Mutations in a minibinder against an iron-sulfur cluster assembly protein

The target was an iron-sulfur cluster assembly protein from Caulobacteraceae, or possibly one domain of it.

Target sequence: MVDRTAVLAALEAVIDPKSGKPLFEAGLVQGLVVAGDRAGFVIEVPAGETGLYAPVRDAAEAGLAGITGMGRVPGVLAGGGGSGRPT

Starting minibinder: SNISRRALEFLQSPEMLDVLLKAEGGLSADDYTLTSVTIDRDPDTGDYVLEFEFVDKKGNPKTITTWVKPKNLED

The predicted pose of the binder on its target:
């Protein structure tokens, strides 16, 4: 059984490079799914910035890998659904 | 080089689809049906690129693009 509190604490240590805030405070973590020995999370990524956030995802996955009972922890970058092409 | 059935099923779970739709601007899983998942590779990062295609109740398509590391999707 994976401890949800430990998962949240690990993710709190991960900093958004653009704002300098924890991912939670930056509003970029859109979900945390915890099921048995698995956890998955989604980081919302601005269009064209997957390269900037891939290391952030790596850091989050690394923090979670140390949790007792943790299996695979897919960190998912999600984006590209915006119809905001004003630029 | 084999995509894990278990990992792919987890990423398509109702809970994960709900999170993906919420990330797309607060969309509700009640209003969308998943119609396909296309898998490709991002040559710059080596990630798998999964494109989740949905349709709404009016038949309008919606696509959400995701990037997943190989270690999280392969056996």
């Amino acid at each position: 059984m994976v401890d949800r509190t430990a998962v949240l604490a690990a993710l709190e240590a991960v900093i958004d490079p653009k704002s300098g805030k924890p991912l939670f405070e930056a509003g970029l973590v859109q979900g945390l799914v915890v099921a048995g020995d698995r956890a998955g999370f989604v980081i919302e990524v601005p269009a064209g910035e997957t390269g900037l956030y891939a290391p952030v995802r790596d850091a989050a996955e690394a923090g979670l890998a140390g949790i007792t009972g943790m299996g695979r922890v897919p960190g998912v970058l999600a984006g590209g659904g915006g119809s905001g092409r004003p630029t | 080089s084999n995509i894990s059935r278990r990992a792919l099923e987890f990423l398509q779970s109702p809970e994960m689809l709900d999170v993906l739709l919420k990330a797309e601007g607060g969309l509700s899983a009640d209003d969308y049906t998943l119609t396909s998942v296309t898998i490709d590779r991002d040559p710059d990062t080596g990630d798998y690129v999964l494109e989740f295609e949905f349709v709404d109740k009016k038949g309008n398509p919606k696509t959400i693009t995701t990037w997943v590391k190989p270690k999280n999707l392969e056996d």

Every structure and every effect described here was predicted by computation rather than measured.

1. The first mutant put M16L, V68D and E74F into the starting design, the initial parent. M16, in the binder's second helix, lay against target V33, V68 in its third strand met target V76, and E74 in the tail had no steady partner. Together the mutations were predicted to decrease affinity sharply, and the parent stayed. No reliable pose emerged. A carboxylate facing V76 would be costly to desolvate, which makes V68D a plausible, though unproven, culprit.

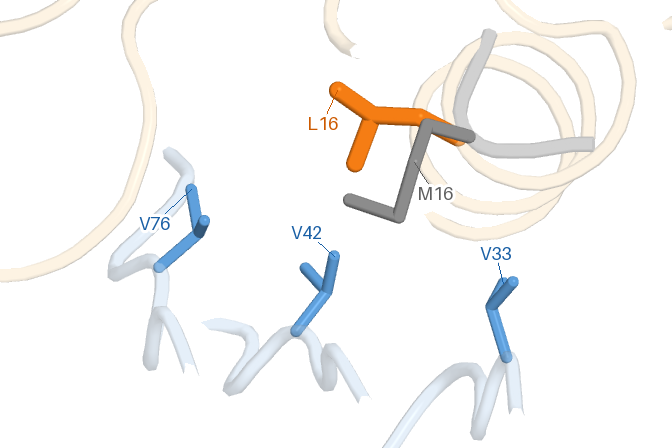
M16L overlaid on the parent's pose near V33, V42 and V76, with the old side chain gray, the new one orange and target residues blue. Here and below, any dashes link polar atoms that lie close in one sampled model; the text goes by what most predictions agree on, which may be fewer bonds.

2. Next came S4R, L20T and T66K. The binder's S4 made no lasting contact, while L20 in helix 2 rested on target V42, and T66 in strand 3 on target V76 and A78. With these engineered in, the target was predicted to find the binder a far looser partner, and they were dropped. The complex could not be modelled with confidence. Shrinking a leucine and adding a charge, both against aliphatic side chains, may each have done harm.

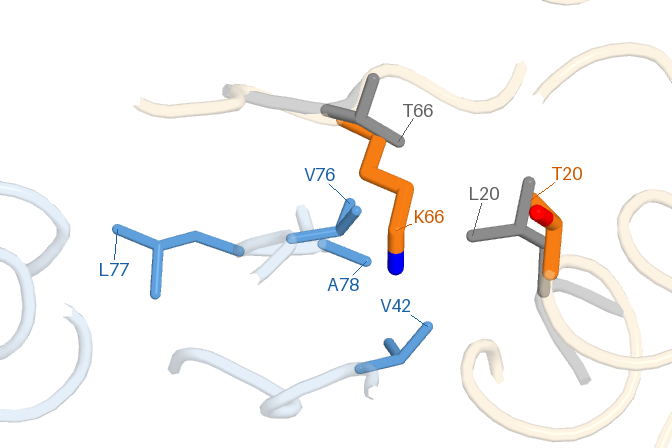
T66K and L20T overlaid on the parent's pose, with target V42, V76, L77 and A78.

3. Consider V19A, which shortened a helix 2 side chain that touched target Q30, G31, V33 and V42. It improved predicted binding, and this mutant became the parent. A19 kept only the contact with V42, and elsewhere the binder's K69 lost its salt bridge to target E61. Those losses do not explain a gain. Possibly the branched valine had been crowded against the target's strands, and alanine let the helix sit more comfortably.

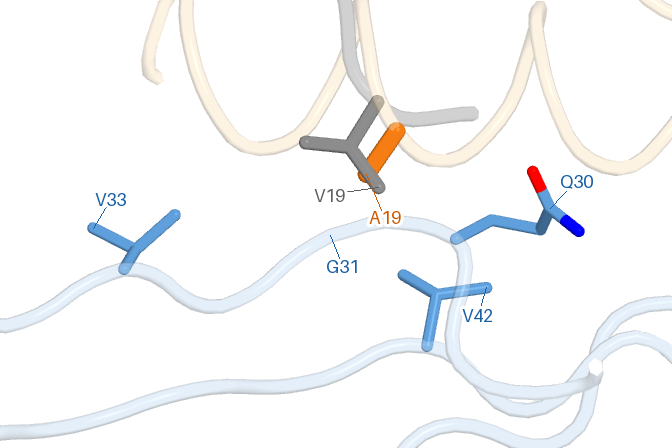
V19A beside target Q30, G31, V33 and V42.

4. This mutant combined T65Y, K71E and N72E. The backbone of T65 was hydrogen bonded to that of target G79. In the binder's tail, K71 formed a salt bridge with target E61, and N72 hydrogen bonded to E61 and leaned on target P74. Predicted affinity was essentially unaltered, so the parent was kept. Y65 preserved the backbone bond and reached target G84 and R85, while the binder's D40 paired with R85 and its K69 regained E61. E71 gave up the salt bridge but bonded through its backbone to target R72. E72 bonded to the backbone of target V73, yet sat near the like charge of E61. Gains and losses may have cancelled.

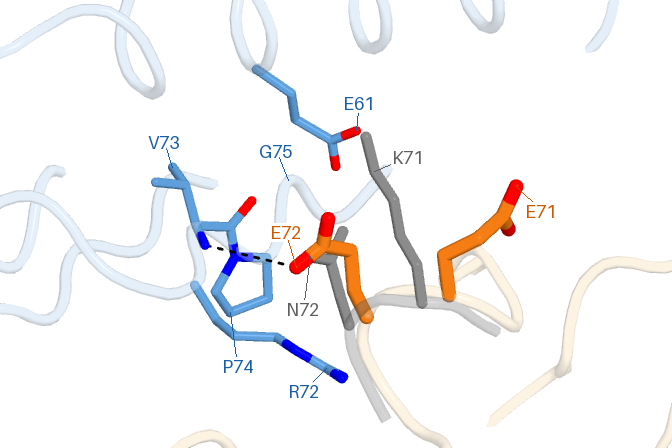
N72E and K71E with target E61, R72, V73 and P74.

5. M16H, A19L and V68S were tried together. In the parent, M16 covered target V33 and G40, A19 touched target V42, and V68 touched target V76. The target was expected to find this mutant a much looser partner, and the parent stood. There was no dependable pose to inspect. Histidine and serine put polar groups on a greasy surface, and leucine added bulk where trimming had helped, so any of the mutations could have been responsible.

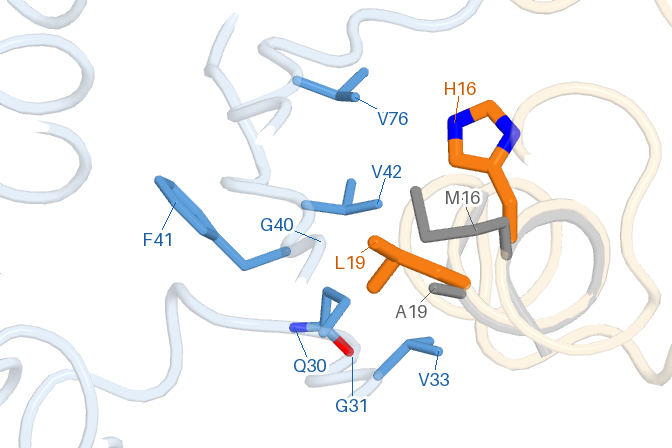
A19L and M16H overlaid on the parent's pose, with target Q30, G31, V33, G40 and V42.

6. Take E24L, D47P and V68Y. E24 in helix 2 only grazed the target's glycine-rich stretch from G79 to S83, D47 in strand 2 made a salt bridge with target R57, and V68 sat on target V76. The set greatly worsened predicted binding and was discarded, with no convincing pose found. Proline removed the charge pair and could have distorted the strand, while tyrosine may have been too large for the space by V76.

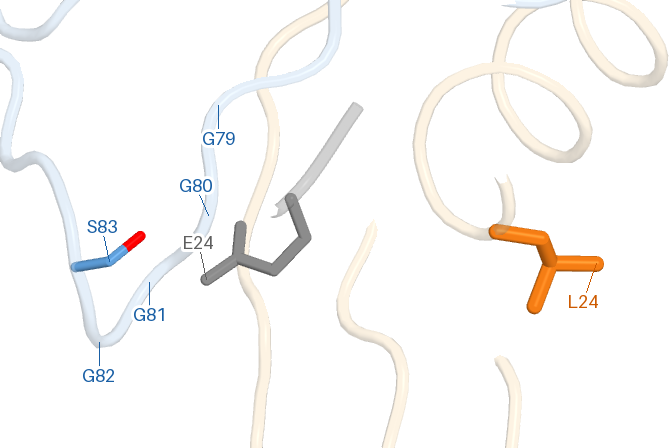
E24L overlaid on the parent's pose, alongside target residues G79 to S83.

7. The next mutations were R6E, I64V and T65R. R6, in the binder's first helix, lay close to another positive charge, target R38. In strand 3, I64 brushed target A78 and G79, and T65 made its backbone bond to G79. These changes increased predicted affinity, and all were carried into a new parent. E6 formed a salt bridge with R38, V64 and R65 behaved much as their predecessors had, and the backbone of the binder's N72 gained a bond to target R72. Turning repulsion into attraction is the likeliest explanation, although R6E was never tested alone.

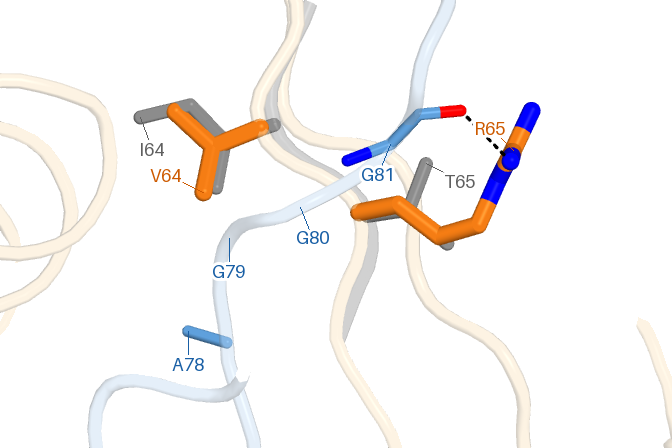
T65R and I64V beside target A78, G79, G80 and G81.

8. This mutant carried D47F, T66S and L73Q. D47 had been paired with target R57, T66 had rested on target V76 and A78, and L73 in the tail had hardly reached target R72. Predictions made it a far looser partner for the target, and it was set aside. No trustworthy pose was obtained. Phenylalanine could not replace the salt bridge, and serine lacked the methyl group with which threonine probably met the nonpolar surface.

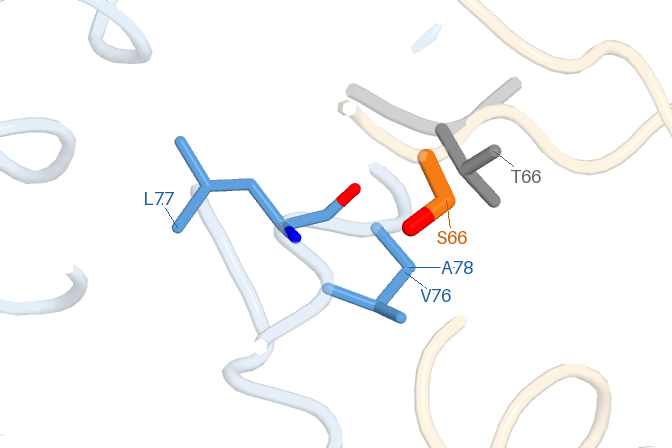
T66S overlaid on the parent's pose, with target V76, L77 and A78.

9. Now consider A23G, D47S and L73I. A23 in helix 2 nestled against target Q30 and E44, D47 again held target R57, and L73 only skimmed target R72. Computed binding worsened greatly, and the parent remained. The binder's placement was uncertain, so the reasons are conjecture. Glycine removes a packing methyl group and tends to loosen a helix, and even a small polar residue at 47 forfeits the charge that complements R57.

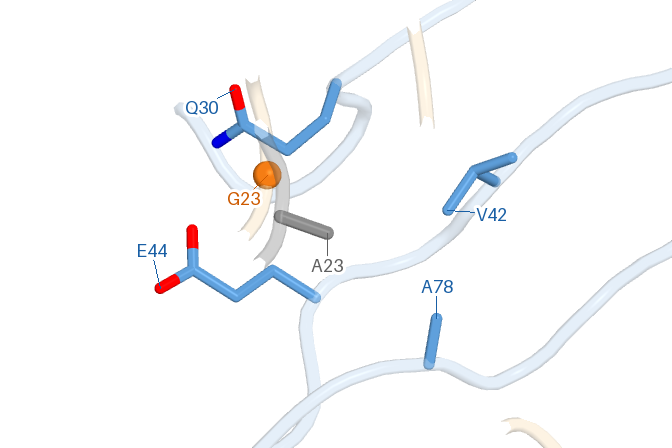
A23G overlaid on the parent's pose, with target Q30, V42, E44 and A78.

10. S13M, W67A and K69R came next. S13, in the loop between the binder's helices, had no stable contact. W67 in strand 3 lay on target T50 and L77, and its backbone bonded to target R57 and the backbone of L77. K69 made a salt bridge with target D58 while lying against the like-charged R57. The combination raised predicted affinity and became the parent. M13 now reached target V33, while the binder's E15 drew away from it and N72 lost its backbone bond to target R72. A67 shed the ring's contacts but retained its backbone bonds, and R69 kept the bridge to D58. The tryptophan was thus dispensable in this setting, and the extra hydrophobic cover from M13 may have supplied the gain.

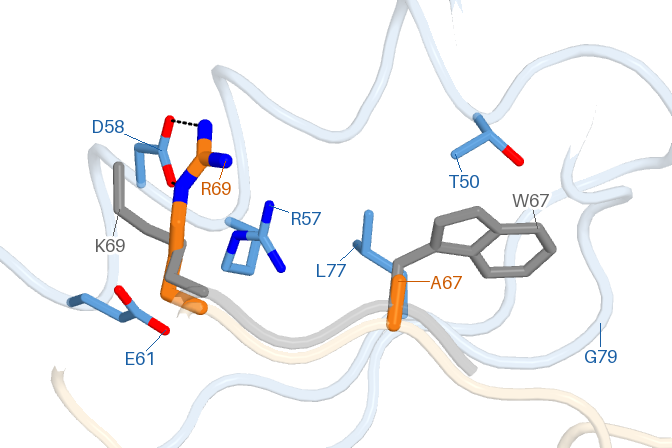
W67A and K69R with target T50, R57, D58, E61 and L77.

11. E15S, M16A and A23G all fell in helix 2. E15 scarcely touched target V33, M16 covered target V33 and G40, and A23 fitted against target Q30, E44 and A78. The target was predicted to find this a much looser partner, and the parent was retained. S15 did meet V33, but A16 and G23 made only glancing contacts, and the binder's M13 came off V33. The helix had apparently lost much of its nonpolar grip.

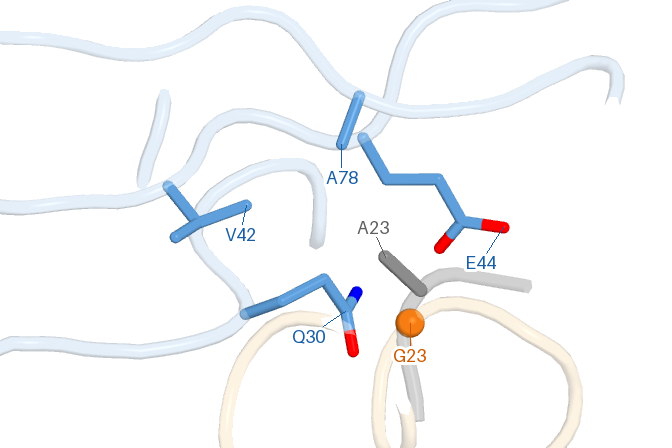
A23G with target Q30, V42, E44 and A78.

12. Take M13L, A19V and E74A. M13 lay on target V33, A19 on target V42, and the backbone of E74 bonded to target R72. Predicted binding worsened, and the mutations were not kept. L13 only brushed target V33 and A35, whereas A74 preserved the backbone bond. V19 recovered contacts with target Q30 and G31, and the binder's F10 and E15 picked up target A35 and V33, respectively, but its A23 lost target E44. The result agreed with the earlier preference for alanine at 19, though the shorter reach of L13 may also have mattered.

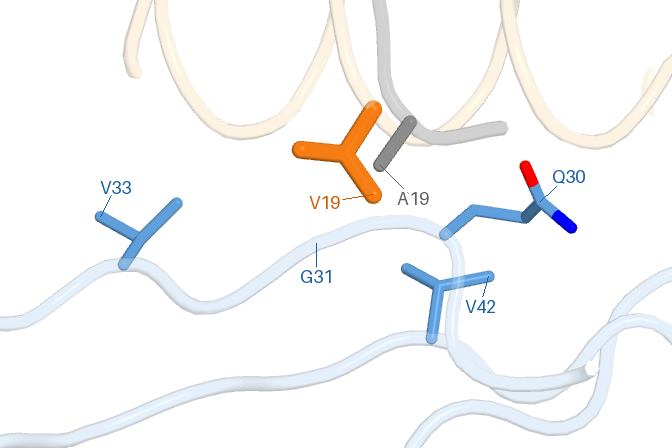
A19V beside target Q30, G31, V33 and V42.

13. D42W changed a residue in the binder's first strand that had no regular contact with the target. It left predicted affinity about the same, and the parent stayed. The new indole ring settled on target T50, to no evident benefit. Since W67 had given up T50 in a mutant that improved, this spot probably contributes little.

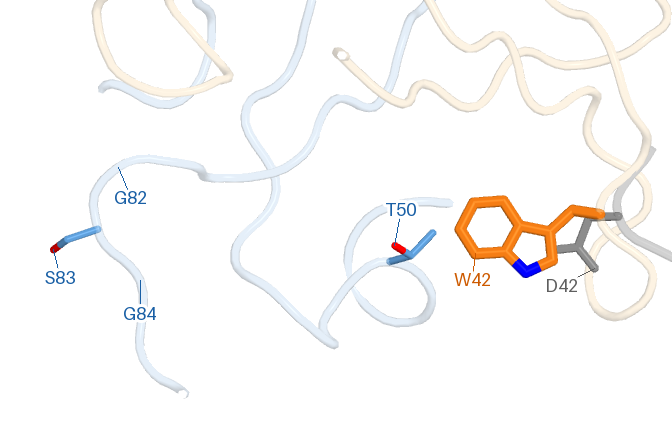
D42W with target T50, G82, S83 and G84.

14. E6W replaced the helix 1 glutamate, which in this parent lay against target R38 and bonded to it through its backbone. With tryptophan engineered in, the binder was predicted to be a far looser partner, and E6 was kept. The binder adopted a different pose, in which W6 had no consistent contact. As a lone mutation, this showed that position 6 mattered to the prediction. Arginine had been tolerated there, so the bulky, rigid ring may have counted as much as the lost negative charge.

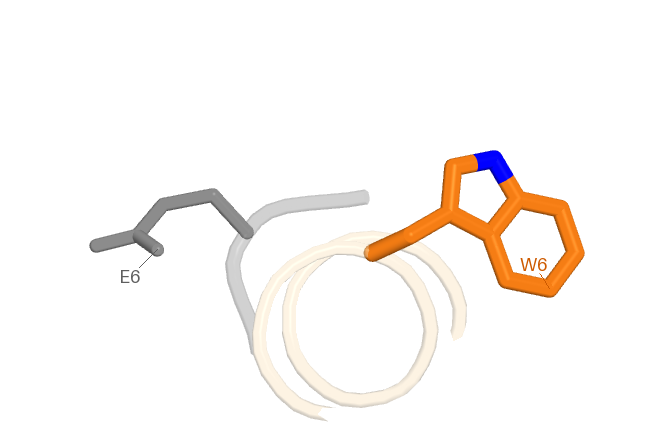
E6W with the parent laid onto the mutant's pose and no target residue near enough to draw.

15. Consider E15K, A19F and N72L. E15 was at the fringe of target V33, and A19 touched target V42. N72 hydrogen bonded to target E61 and the backbone of target V73, while resting on V73 and P74. Modelled binding became much worse, and the mutant was dropped. K15 reached V33, and F19 spread over target Q30, G31, L32, V33 and V42. L72 stayed against the same neighbours and made a backbone bond to target R72, but lost the side-chain hydrogen bonds. The binder's A7 and K71 both let go of R72. The phenyl ring may have propped the helix up, and leucine left E61 without this polar partner.

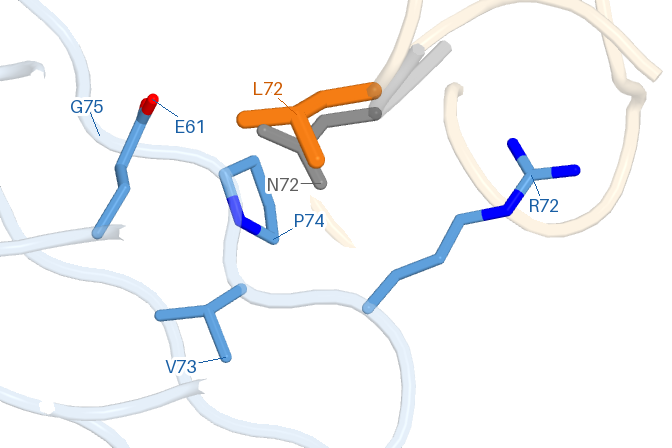
N72L with target E61, R72, V73 and P74.

16. This mutant had A7L, K22E and A23M. A7 in helix 1 touched target R72, while in helix 2, K22 lay along target Q30 and A23 met target Q30, E44 and A78. The changes were predicted to reduce affinity greatly, and the parent was unchanged. L7 still touched R72, M23 extended to target G79, and the binder's E15 returned to target V33, but E22 lost Q30. These contacts hardly account for so large a drop. Methionine may have overfilled a space suited to alanine.

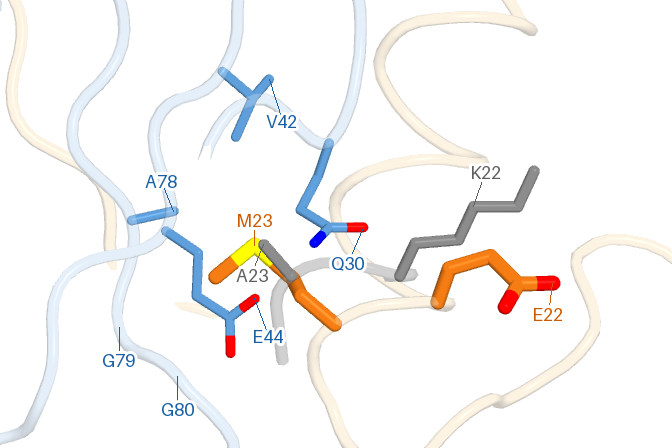
A23M and K22E with target Q30, V42, E44, A78 and G79.

17. A19K, L20F and D47G altered the helix 2 pair that sat on target V42 and the aspartate that paired with target R57. The target was expected to find the result a far looser partner, and it was not adopted. No pose could be assigned reliably. A lysine charge against valine, a larger ring beside it and a missing salt bridge were all plausible causes.

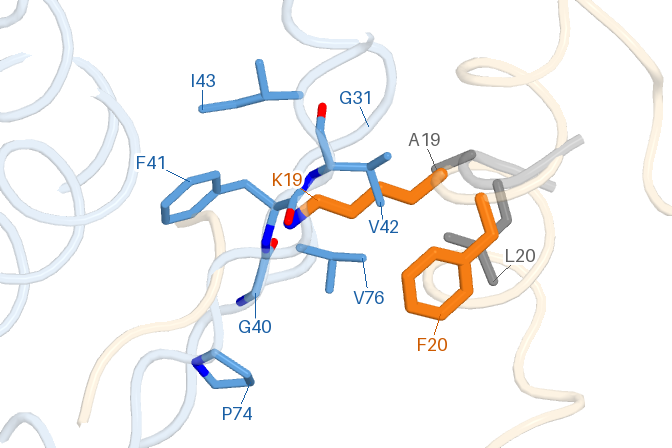
A19K and L20F overlaid on the parent's pose, with target G31, G40, V42 and V76.

The best design was mutant 10, which had accumulated R6E, S13M, V19A, I64V, T65R, W67A and K69R. Its interface was modelled with confidence, and its predicted binding was far better than that of the starting design.

Final sequence: SNISREALEFLQMPEMLDALLKAEGGLSADDYTLTSVTIDRDPDTGDYVLEFEFVDKKGNPKTVRTAVRPKNLED

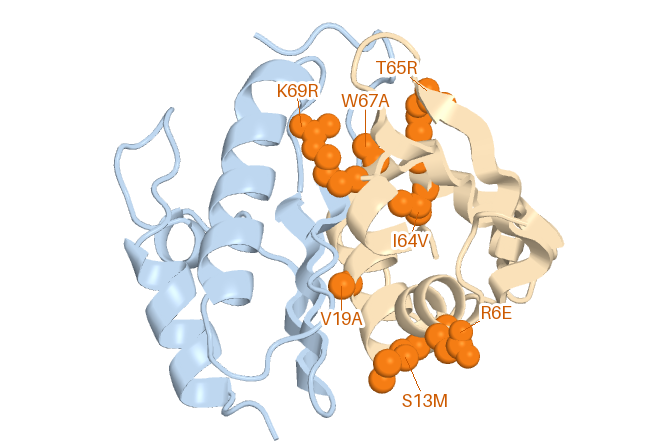
The whole final complex, with the target pale blue, the binder pale orange and side chains that differ from the start as orange spheres.

The predictions favor close, mostly nonpolar packing on the target's strands around V33, G40, V42, P74 and V76. The binder supplied this with F10 and L11, which were never varied, flexible methionines at 13 and 16, L20, and the compact, branched T66 and V68. Alanine was preferred at 19, the one improvement traced to a single mutation. It also appeared to suit 23, where mutants with glycine or methionine fared badly. Strand 3 bonded to target L77 through its backbone and did not need a large side chain at 67.

Around that core, the predictions favor complementary polar groups: glutamate at 6 near target R38, aspartate at 47 for target R57, a basic residue at 69 for target D58, and a hydrogen-bonding side chain at 72 near target E61 and V73. Every mutant that replaced M16, L20, D47, T66 or V68 was predicted to bind far worse, though always with other mutations present. The things to avoid appear to be new charged or polar groups on the valine patch, bulk at 19 or 23, tryptophan at 6, and loss of the negative charge opposite R57. Extra contact at the edge, as with target T50, brought no predicted gain.